Biochemist: The target is shikimate kinase: MAPVCVLVGAPGSGKTTVGRALAELLGVEFRDTDLDIEATVGKPISEIFIDEGEAHFRTLERAAVATALATTAGVLALGGGAVLAEETRSALVGHTVVHLSVELPDAVRRVGLGAGRPLLAVNPRATLKYLLEQRRPHYAAVATATVVTDGRTPEQLAVEVAALLPS

The starting minibinder is: VPPPFWAEMSPAQKREALAELFRLAREERERDEPDRDVLEVLYELIRYVAFGVDGAADTPDSRALLREARDAR

In silico complex, binder last:
Amino acid sequence: MAPVCVLVGAPGSGKTTVGRALAELLGVEFRDTDLDIEATVGKPISEIFIDEGEAHFRTLERAAVATALATTAGVLALGGGAVLAEETRSALVGHTVVHLSVELPDAVRRVGLGAGRPLLAVNPRATLKYLLEQRRPHYAAVATATVVTDGRTPEQLAVEVAALLPS
Amino acid sequence: VPPPFWAEMSPAQKREALAELFRLAREERERDEPDRDVLEVLYELIRYVAFGVDGAADTPDSRALLREARDAR
């Protein structure tokens, strides 16, 4: 059993919202590896960082991706950092992988609207742009197709992605 | 090119930024329909401020800083 579509892309690129819309359009299940991790561990990813750190989270992530690829028949979204692992990139060979590409995720803007003064020092826009550029080669390497998301609704994107899937 | 200012953030600035990020993440998780795109951005910023590029600064001290920031009012 293999996913009909695997979605990858930068944090905030719409993988979950487009993935849910796509799954609804196709009449299949939707899974998200970040949600799987949280359900398995029983706590939010931010708490995993506190208790166990990033390296352990990445170990959980690699395992969650491997399990989901083997057991999902529907749409599967990967967390934005999942493709950093060579093991994950190798496991994606032969799958239909769609990269949701965006210059600046709208979610970054929405975080800025809710943020107080302490986040000025973080510079969320510049930080996420930097992280996107570091990861872009990995998204490109695994993708069988790329969809630019700027200016489109999740429903519009779901239709475009559906048209790219094998019959 | 690394983002400007991460290397220049003091522990106090990191603590304050993390406290704000945890507040925003908590508020989003408590919504009737949490936005996973927003949460993904918030978690990525938390990871970056606490642990740096590729987790290079993941230490007991940075985890203690995270815990302290989560527990701030």

None of these binders has been made or tested, and all structures and binding effects are predictions.

In the first round, is binding worse or better with E44→K and R67→M?

Structural biologist: Far worse, as predicted, so the starting design remains our template. Binder E44 rests against target P11 and L131 and forms a salt bridge with R135. Lysine puts a positive charge beside that arginine, a likely penalty, while M67 nearly loses contact with target I50.

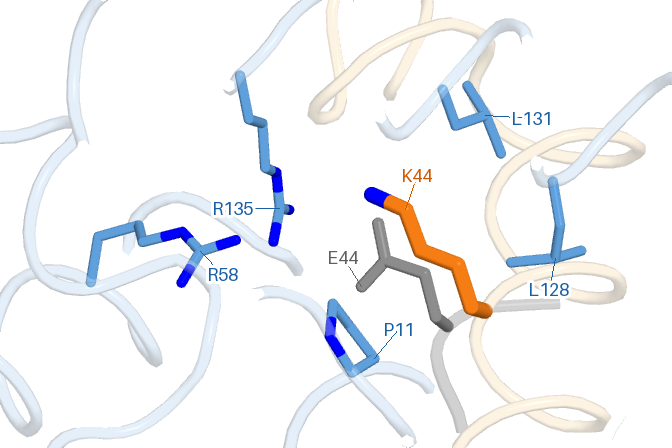
E44→K beside target P11, L131 and R135, with the old side chain gray, the new one orange and target residues blue. Dashes in these pictures mark polar contacts in a single prediction; the text follows the consensus of the predictions, so the two can differ.

Biochemist: Does the variant with D37→E and R47→A lose or gain affinity?

Structural biologist: Neither, in the prediction, and the template stays. The longer E37 extends its backbone hydrogen bonding from target G14 to K15, T16 and T17. A47 keeps contact with target F49 and loses a salt bridge to E54, but also removes a positive charge near R58 and R135. These effects may cancel.

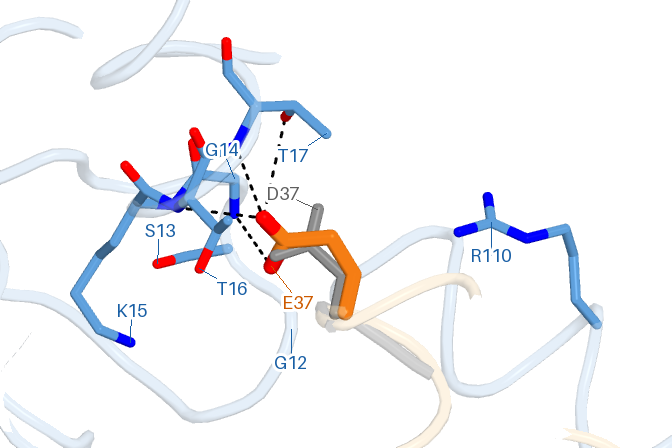
D37→E with target G14, K15, T16 and T17.

Biochemist: What do P2→D and E16→V do to the strength of the complex?

Structural biologist: Nothing notable is predicted, so neither is kept. Binder P2 only grazes target Y130, and aspartate finds no steady partner. In helix 2, valine touches target P118 as glutamate does, suggesting that this contact needs no charge.

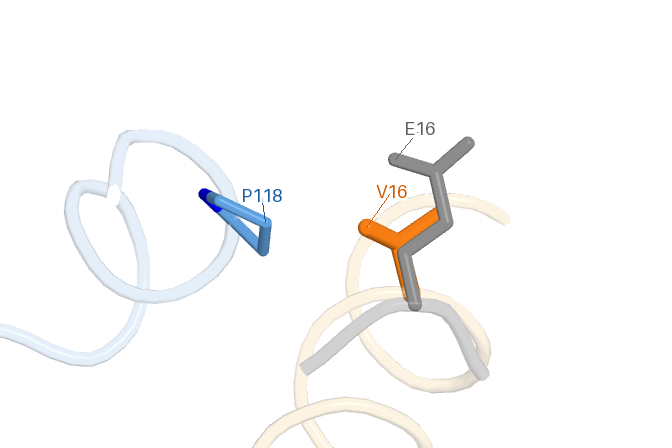
E16→V with target P118.

Biochemist: Which way do R29→E and R63→A shift affinity?

Structural biologist: Predicted affinity drops. E29 stays against target P44 and adds a hydrogen bond to S46. In helix 4, however, alanine loses the contacts that R63 makes with target E52 and G53, including a hydrogen bond to the E52 backbone. That loss may outweigh the gain.

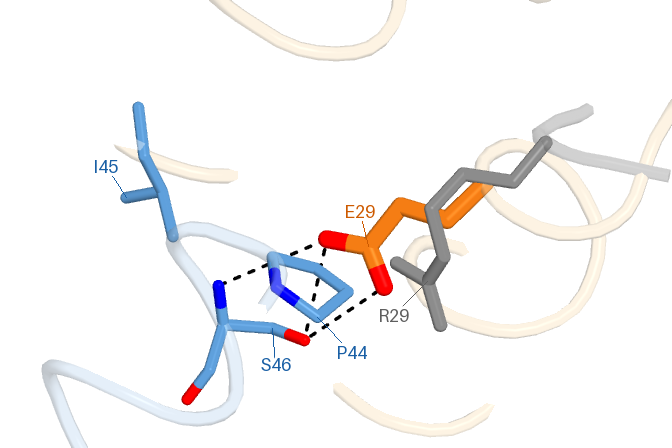
R29→E with target P44, I45 and S46.

Biochemist: Do Y43→N and R47→Q improve binding?

Structural biologist: No, modelled binding is worse. Both sit in helix 3. The Y43 ring spans target I45 and S46, whereas the smaller asparagine reaches only I45. Q47 trades the salt bridge with target E54 for a hydrogen bond to R58. Either mutation could be responsible.

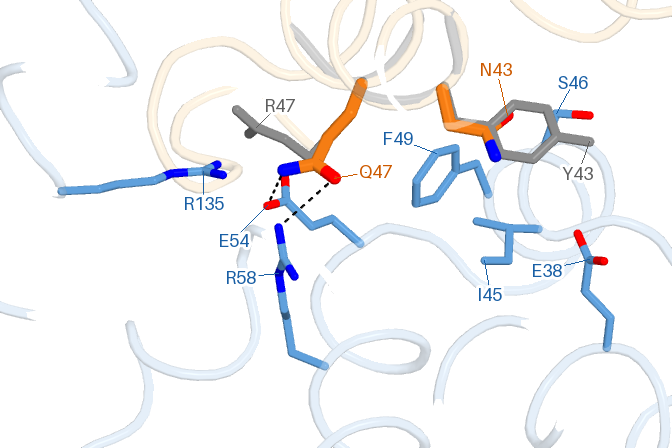
R47→Q and Y43→N with target I45, S46, E54 and R58.

Biochemist: Is binding worse or better with V1→Y and L45→W?

Structural biologist: Neither; predicted binding is about the same, and the template stands. Binder position 1 hardly engages the target either way. In helix 3, L45 lies against target P124, T127 and L128, while tryptophan keeps P124 and reaches V108, V111 and L119. One set of hydrophobic contacts seems to replace another.

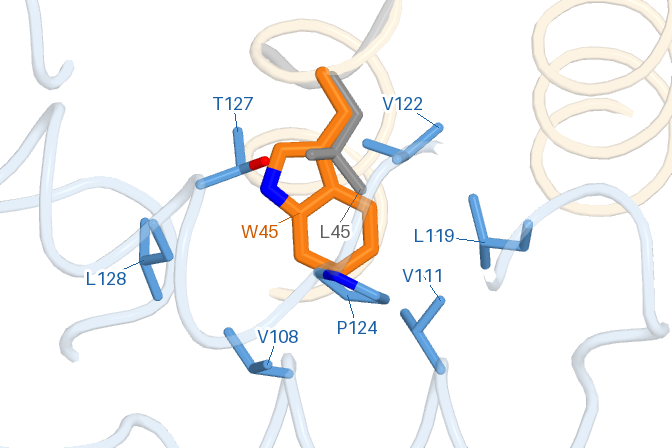
L45→W with target V108, V111, L119, P124 and L128.

Biochemist: Do we lose or gain affinity with Q13→D and E40→K?

Structural biologist: We lose predicted affinity. Binder E40, in helix 3, forms a salt bridge with target K15 and hydrogen bonds to the backbone of G12 and G80. Lysine reverses the charge and makes none of these bonds. Since binder Q13 merely brushes target A121, position 40 is the likelier cause.

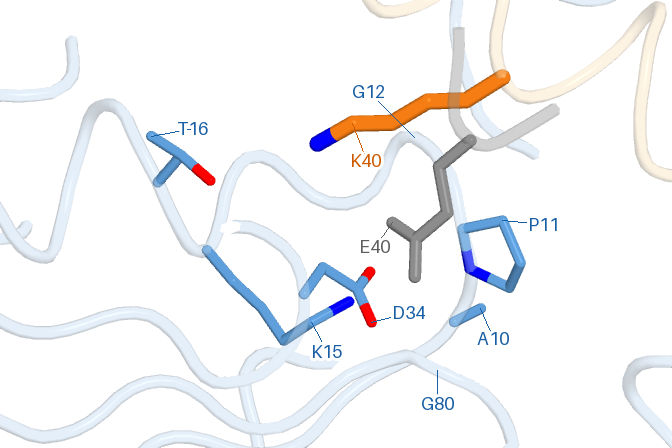
E40→K with target G12, K15 and G80.

Biochemist: What do P2→V and R47→I do to the complex?

Structural biologist: They are predicted to weaken it. Binder position 2 stays at the fringe. Isoleucine still touches target F49 and E54 but cannot form the salt bridge. Alanine lacks it too, so the trouble may instead be a branched, nonpolar group beside charged residues.

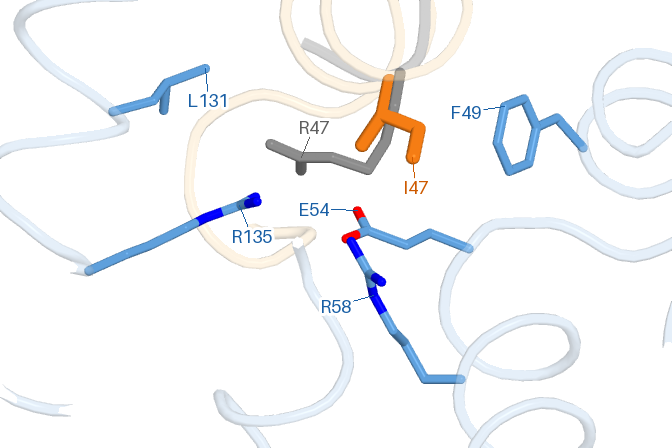
R47→I with target F49, E54 and R58.

Biochemist: In which direction do R29→K and L66→I move affinity?

Structural biologist: Downward, by the prediction. L66 in helix 4 touches both target F49 and I50, but isoleucine, branching closer to the backbone, keeps only I50. K29 also loses contact with target P44. Both mutations preserve chemical character, so shape and reach probably matter.

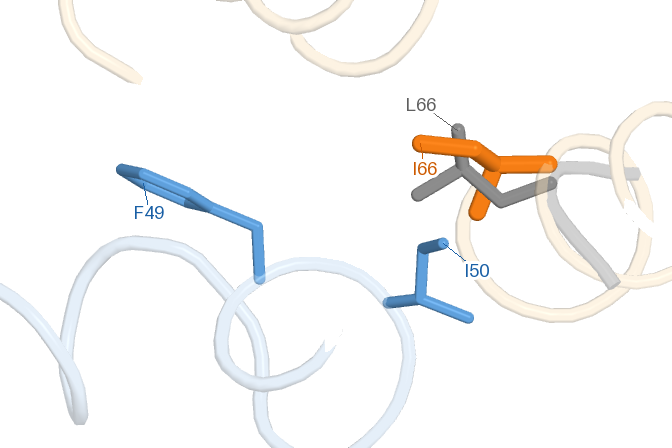
L66→I with target F49 and I50.

Biochemist: Do V38→L and G55→Y improve binding?

Structural biologist: No, computed binding worsens. L38 in helix 3 keeps target A107 but loses R110. In the following loop, tyrosine gains a hydrogen bond to target R135 but gives up the one from the G55 backbone to target E54. The extra bulk may fit poorly at either site.

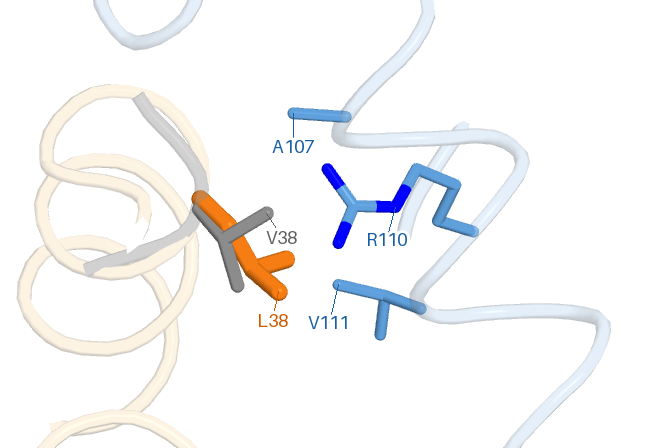
V38→L with target A107, R110 and V111.

Biochemist: Is binding worse or better with V41→M and R63→Q?

Structural biologist: Worse, in the model. V41 in helix 3 nestles among target A107, V108, V111 and L128; the longer methionine exchanges the first two for P11 and L113. Q63 loses the hydrogen bond to the target E52 backbone. The two effects cannot be separated here.

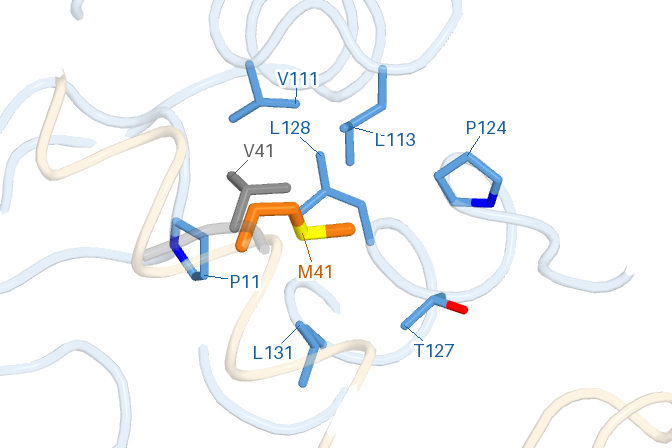
V41→M with target P11, V111, L113 and L128.

Biochemist: Does the variant with V1→M and F5→E lose or gain affinity?

Structural biologist: It gains predicted affinity and becomes the template, carrying both mutations forward. M1 skims target Y130 much as valine does. In helix 1, F5 only brushes target A121, and glutamate has no steady partner. The contacts do not explain this gain.

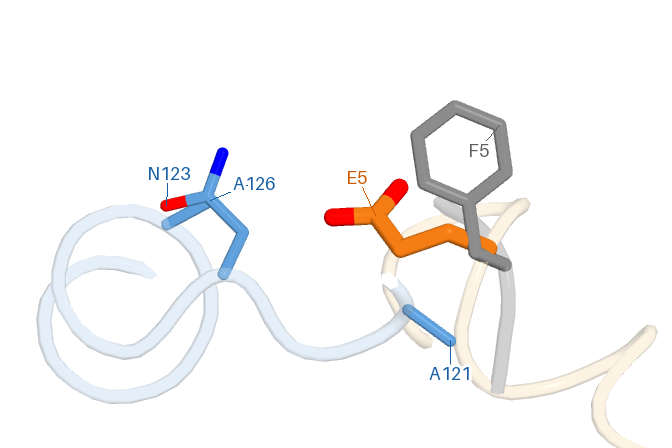
F5→E with target A121, N123 and A126.

Biochemist: What do E40→I and L45→Q do to the strength of the complex?

Structural biologist: They weaken it greatly in the prediction. Isoleucine touches target P11 and D34 but cannot replace glutamate's bonds to K15, G12 and G80. Q45 brings a polar amide to a largely hydrophobic patch and loses target L128. Both sites appear chemically mismatched.

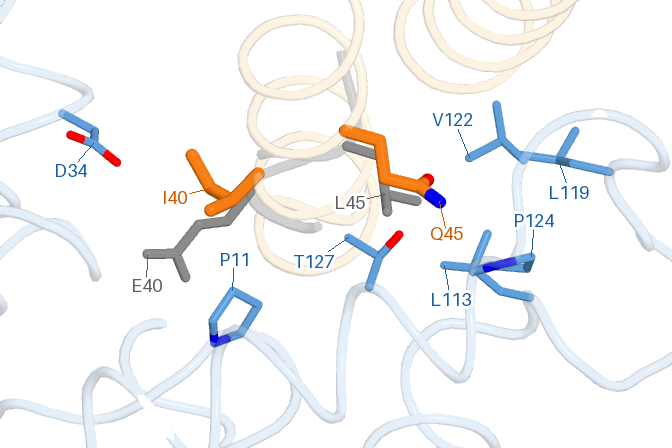
E40→I and L45→Q with target P11, D34, P124 and T127.

Biochemist: Which way do R23→K and R47→H shift affinity?

Structural biologist: It is expected to drop. Binder position 23, in helix 2, has no steady contact in this template or the variant. H47 stays against target F49 and E54, with a hydrogen bond replacing the salt bridge, while binder G55 loses its bond to that same glutamate. The ring may disturb the local fit.

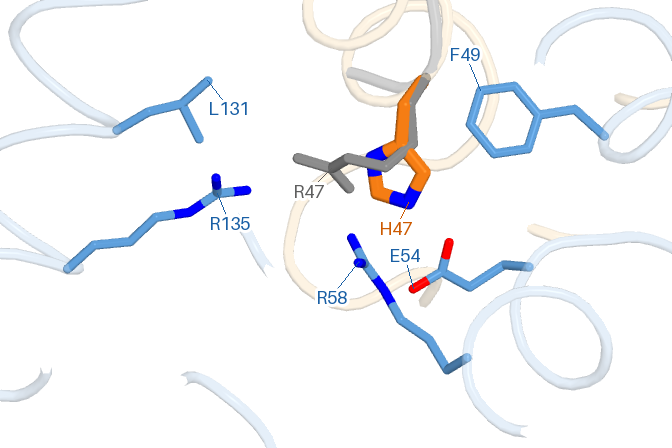
R47→H with target F49, E54 and R58.

Biochemist: Do L42→M and F51→R improve binding?

Structural biologist: No, predicted binding is far worse. Both lie in helix 3, and M42 preserves the contact with target V111. The F51 ring covers target F49, G53 and E54, whereas arginine offers only a salt bridge to E54. That probably fails to repay the lost aromatic packing.

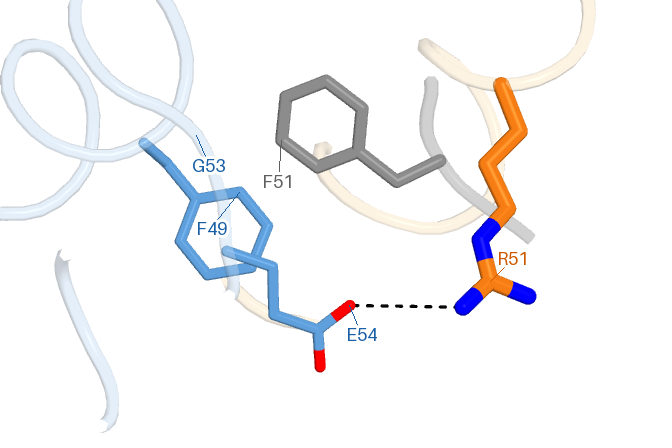
F51→R with target F49, G53 and E54.

Biochemist: Is binding worse or better with F22→P and E40→K?

Structural biologist: Much worse, as modelled. This time K40 finds salt bridges with target D32 and D34, but again lacks the bonds to K15, G12 and G80. Proline removes the contacts of F22 with target S46 and I50 and may distort helix 2, which could explain the steeper fall.

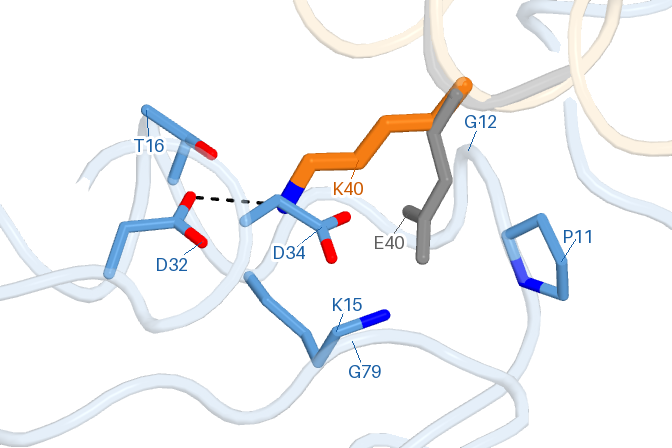
E40→K with target P11, K15, D32 and D34.

Biochemist: Do we lose or gain affinity with L24→F and D37→N?

Structural biologist: A loss is predicted. In this template, binder D37 hydrogen bonds to target T16 and T17; neutral asparagine bonds to the G14 backbone instead. A negative charge likely suits that cluster of backbone amides better. In helix 2, F24 also loses leucine's contact with target L113.

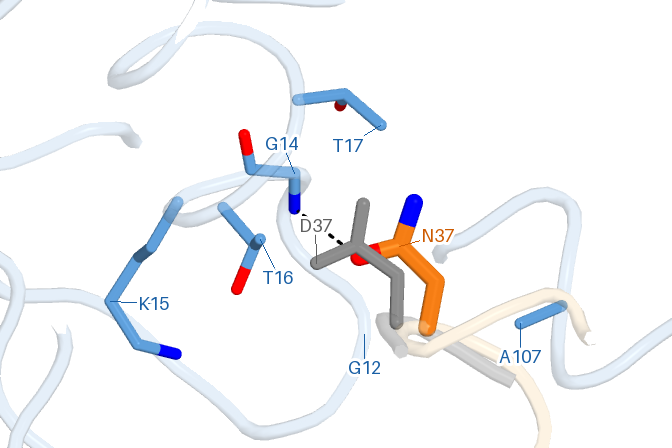
D37→N with target G12, G14, T16 and T17.

Biochemist: What do W6→T and L66→W do to the complex?

Structural biologist: They weaken it, according to the prediction. W6 in helix 1 touches target V122 and hydrogen bonds to T127, while the small threonine retains only V122. W66 keeps target I50 but swaps F49 for S46. Lost reach at one site and excess bulk at the other may both contribute.

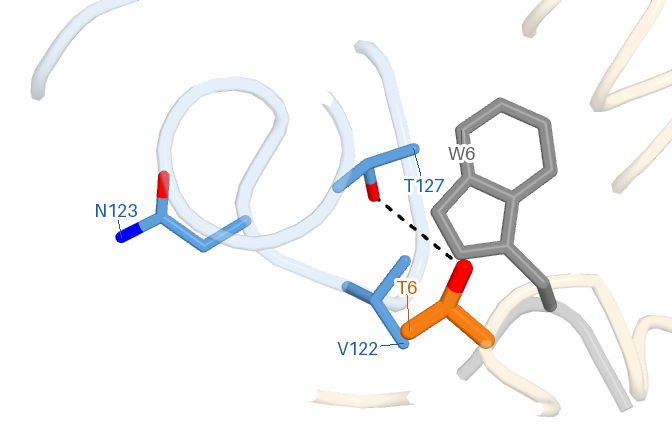
W6→T with target V122, N123 and T127.

Biochemist: In which direction do F22→L and R47→A move affinity?

Structural biologist: Upward in the prediction, and both join the template. L22 loses target I50 and only grazes S46, which does not explain a gain. A47 keeps target F49 and gives up the E54 salt bridge, but plausibly relieves repulsion from R58 and R135. Elsewhere, binder R29 gains a hydrogen bond to target S46, and binder D58 one to the target A55 backbone. Since R47→A is neutral when paired with D37→E, it cannot take the credit alone.

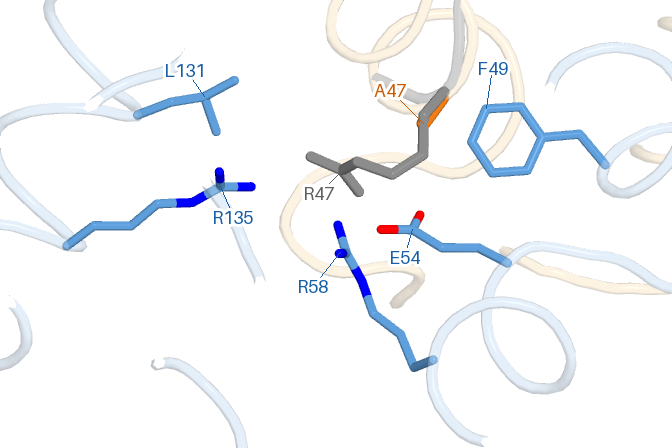
R47→A with target F49, E54, R58 and R135.

Biochemist: Which design is best overall?

Structural biologist: The one carrying V1→M, F5→E, F22→L and R47→A: MPPPEWAEMSPAQKREALAELLRLAREERERDEPDRDVLEVLYELIAYVAFGVDGAADTPDSRALLREARDAR

It is predicted to bind far better than the start, and its interface is modelled with confidence.

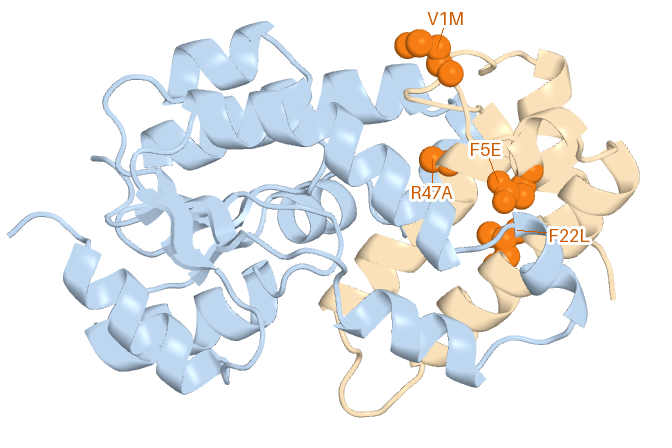
The final complex, with the target pale blue, the binder pale orange and side chains that differ from the start as orange spheres.

Biochemist: What does this target want from a binder?

Structural biologist: The mutations come in pairs, so preferences at single positions are inferences, but the predictions favor an interface built on helix 3 and its acidic side chains. Binder position 37 suits aspartate or glutamate near target G14 and T17. Binder E40 pairs with target K15 and nearby backbone groups, and binder E44 with target R135, joined by R58 in the final design.

Around these, the predictions favor well-fitted hydrophobic groups: valine at binder position 41 against target V108 and V111, tyrosine at 43 over target I45 and S46, and leucine or tryptophan at 45 beside target P124. Binder F51 and L66 both cover target F49, and arginine is preferred at binder position 63, next to target E52. At binder position 47, small alanine is the only replacement tried that appears in variants without a predicted loss.

The predictions argue against neutralizing or reversing the helix 3 acids, trading the F51 ring for a charge, or putting proline in helix 2. They also give little reason to chase a new salt bridge or hydrogen bond at the expense of contacts that already fit.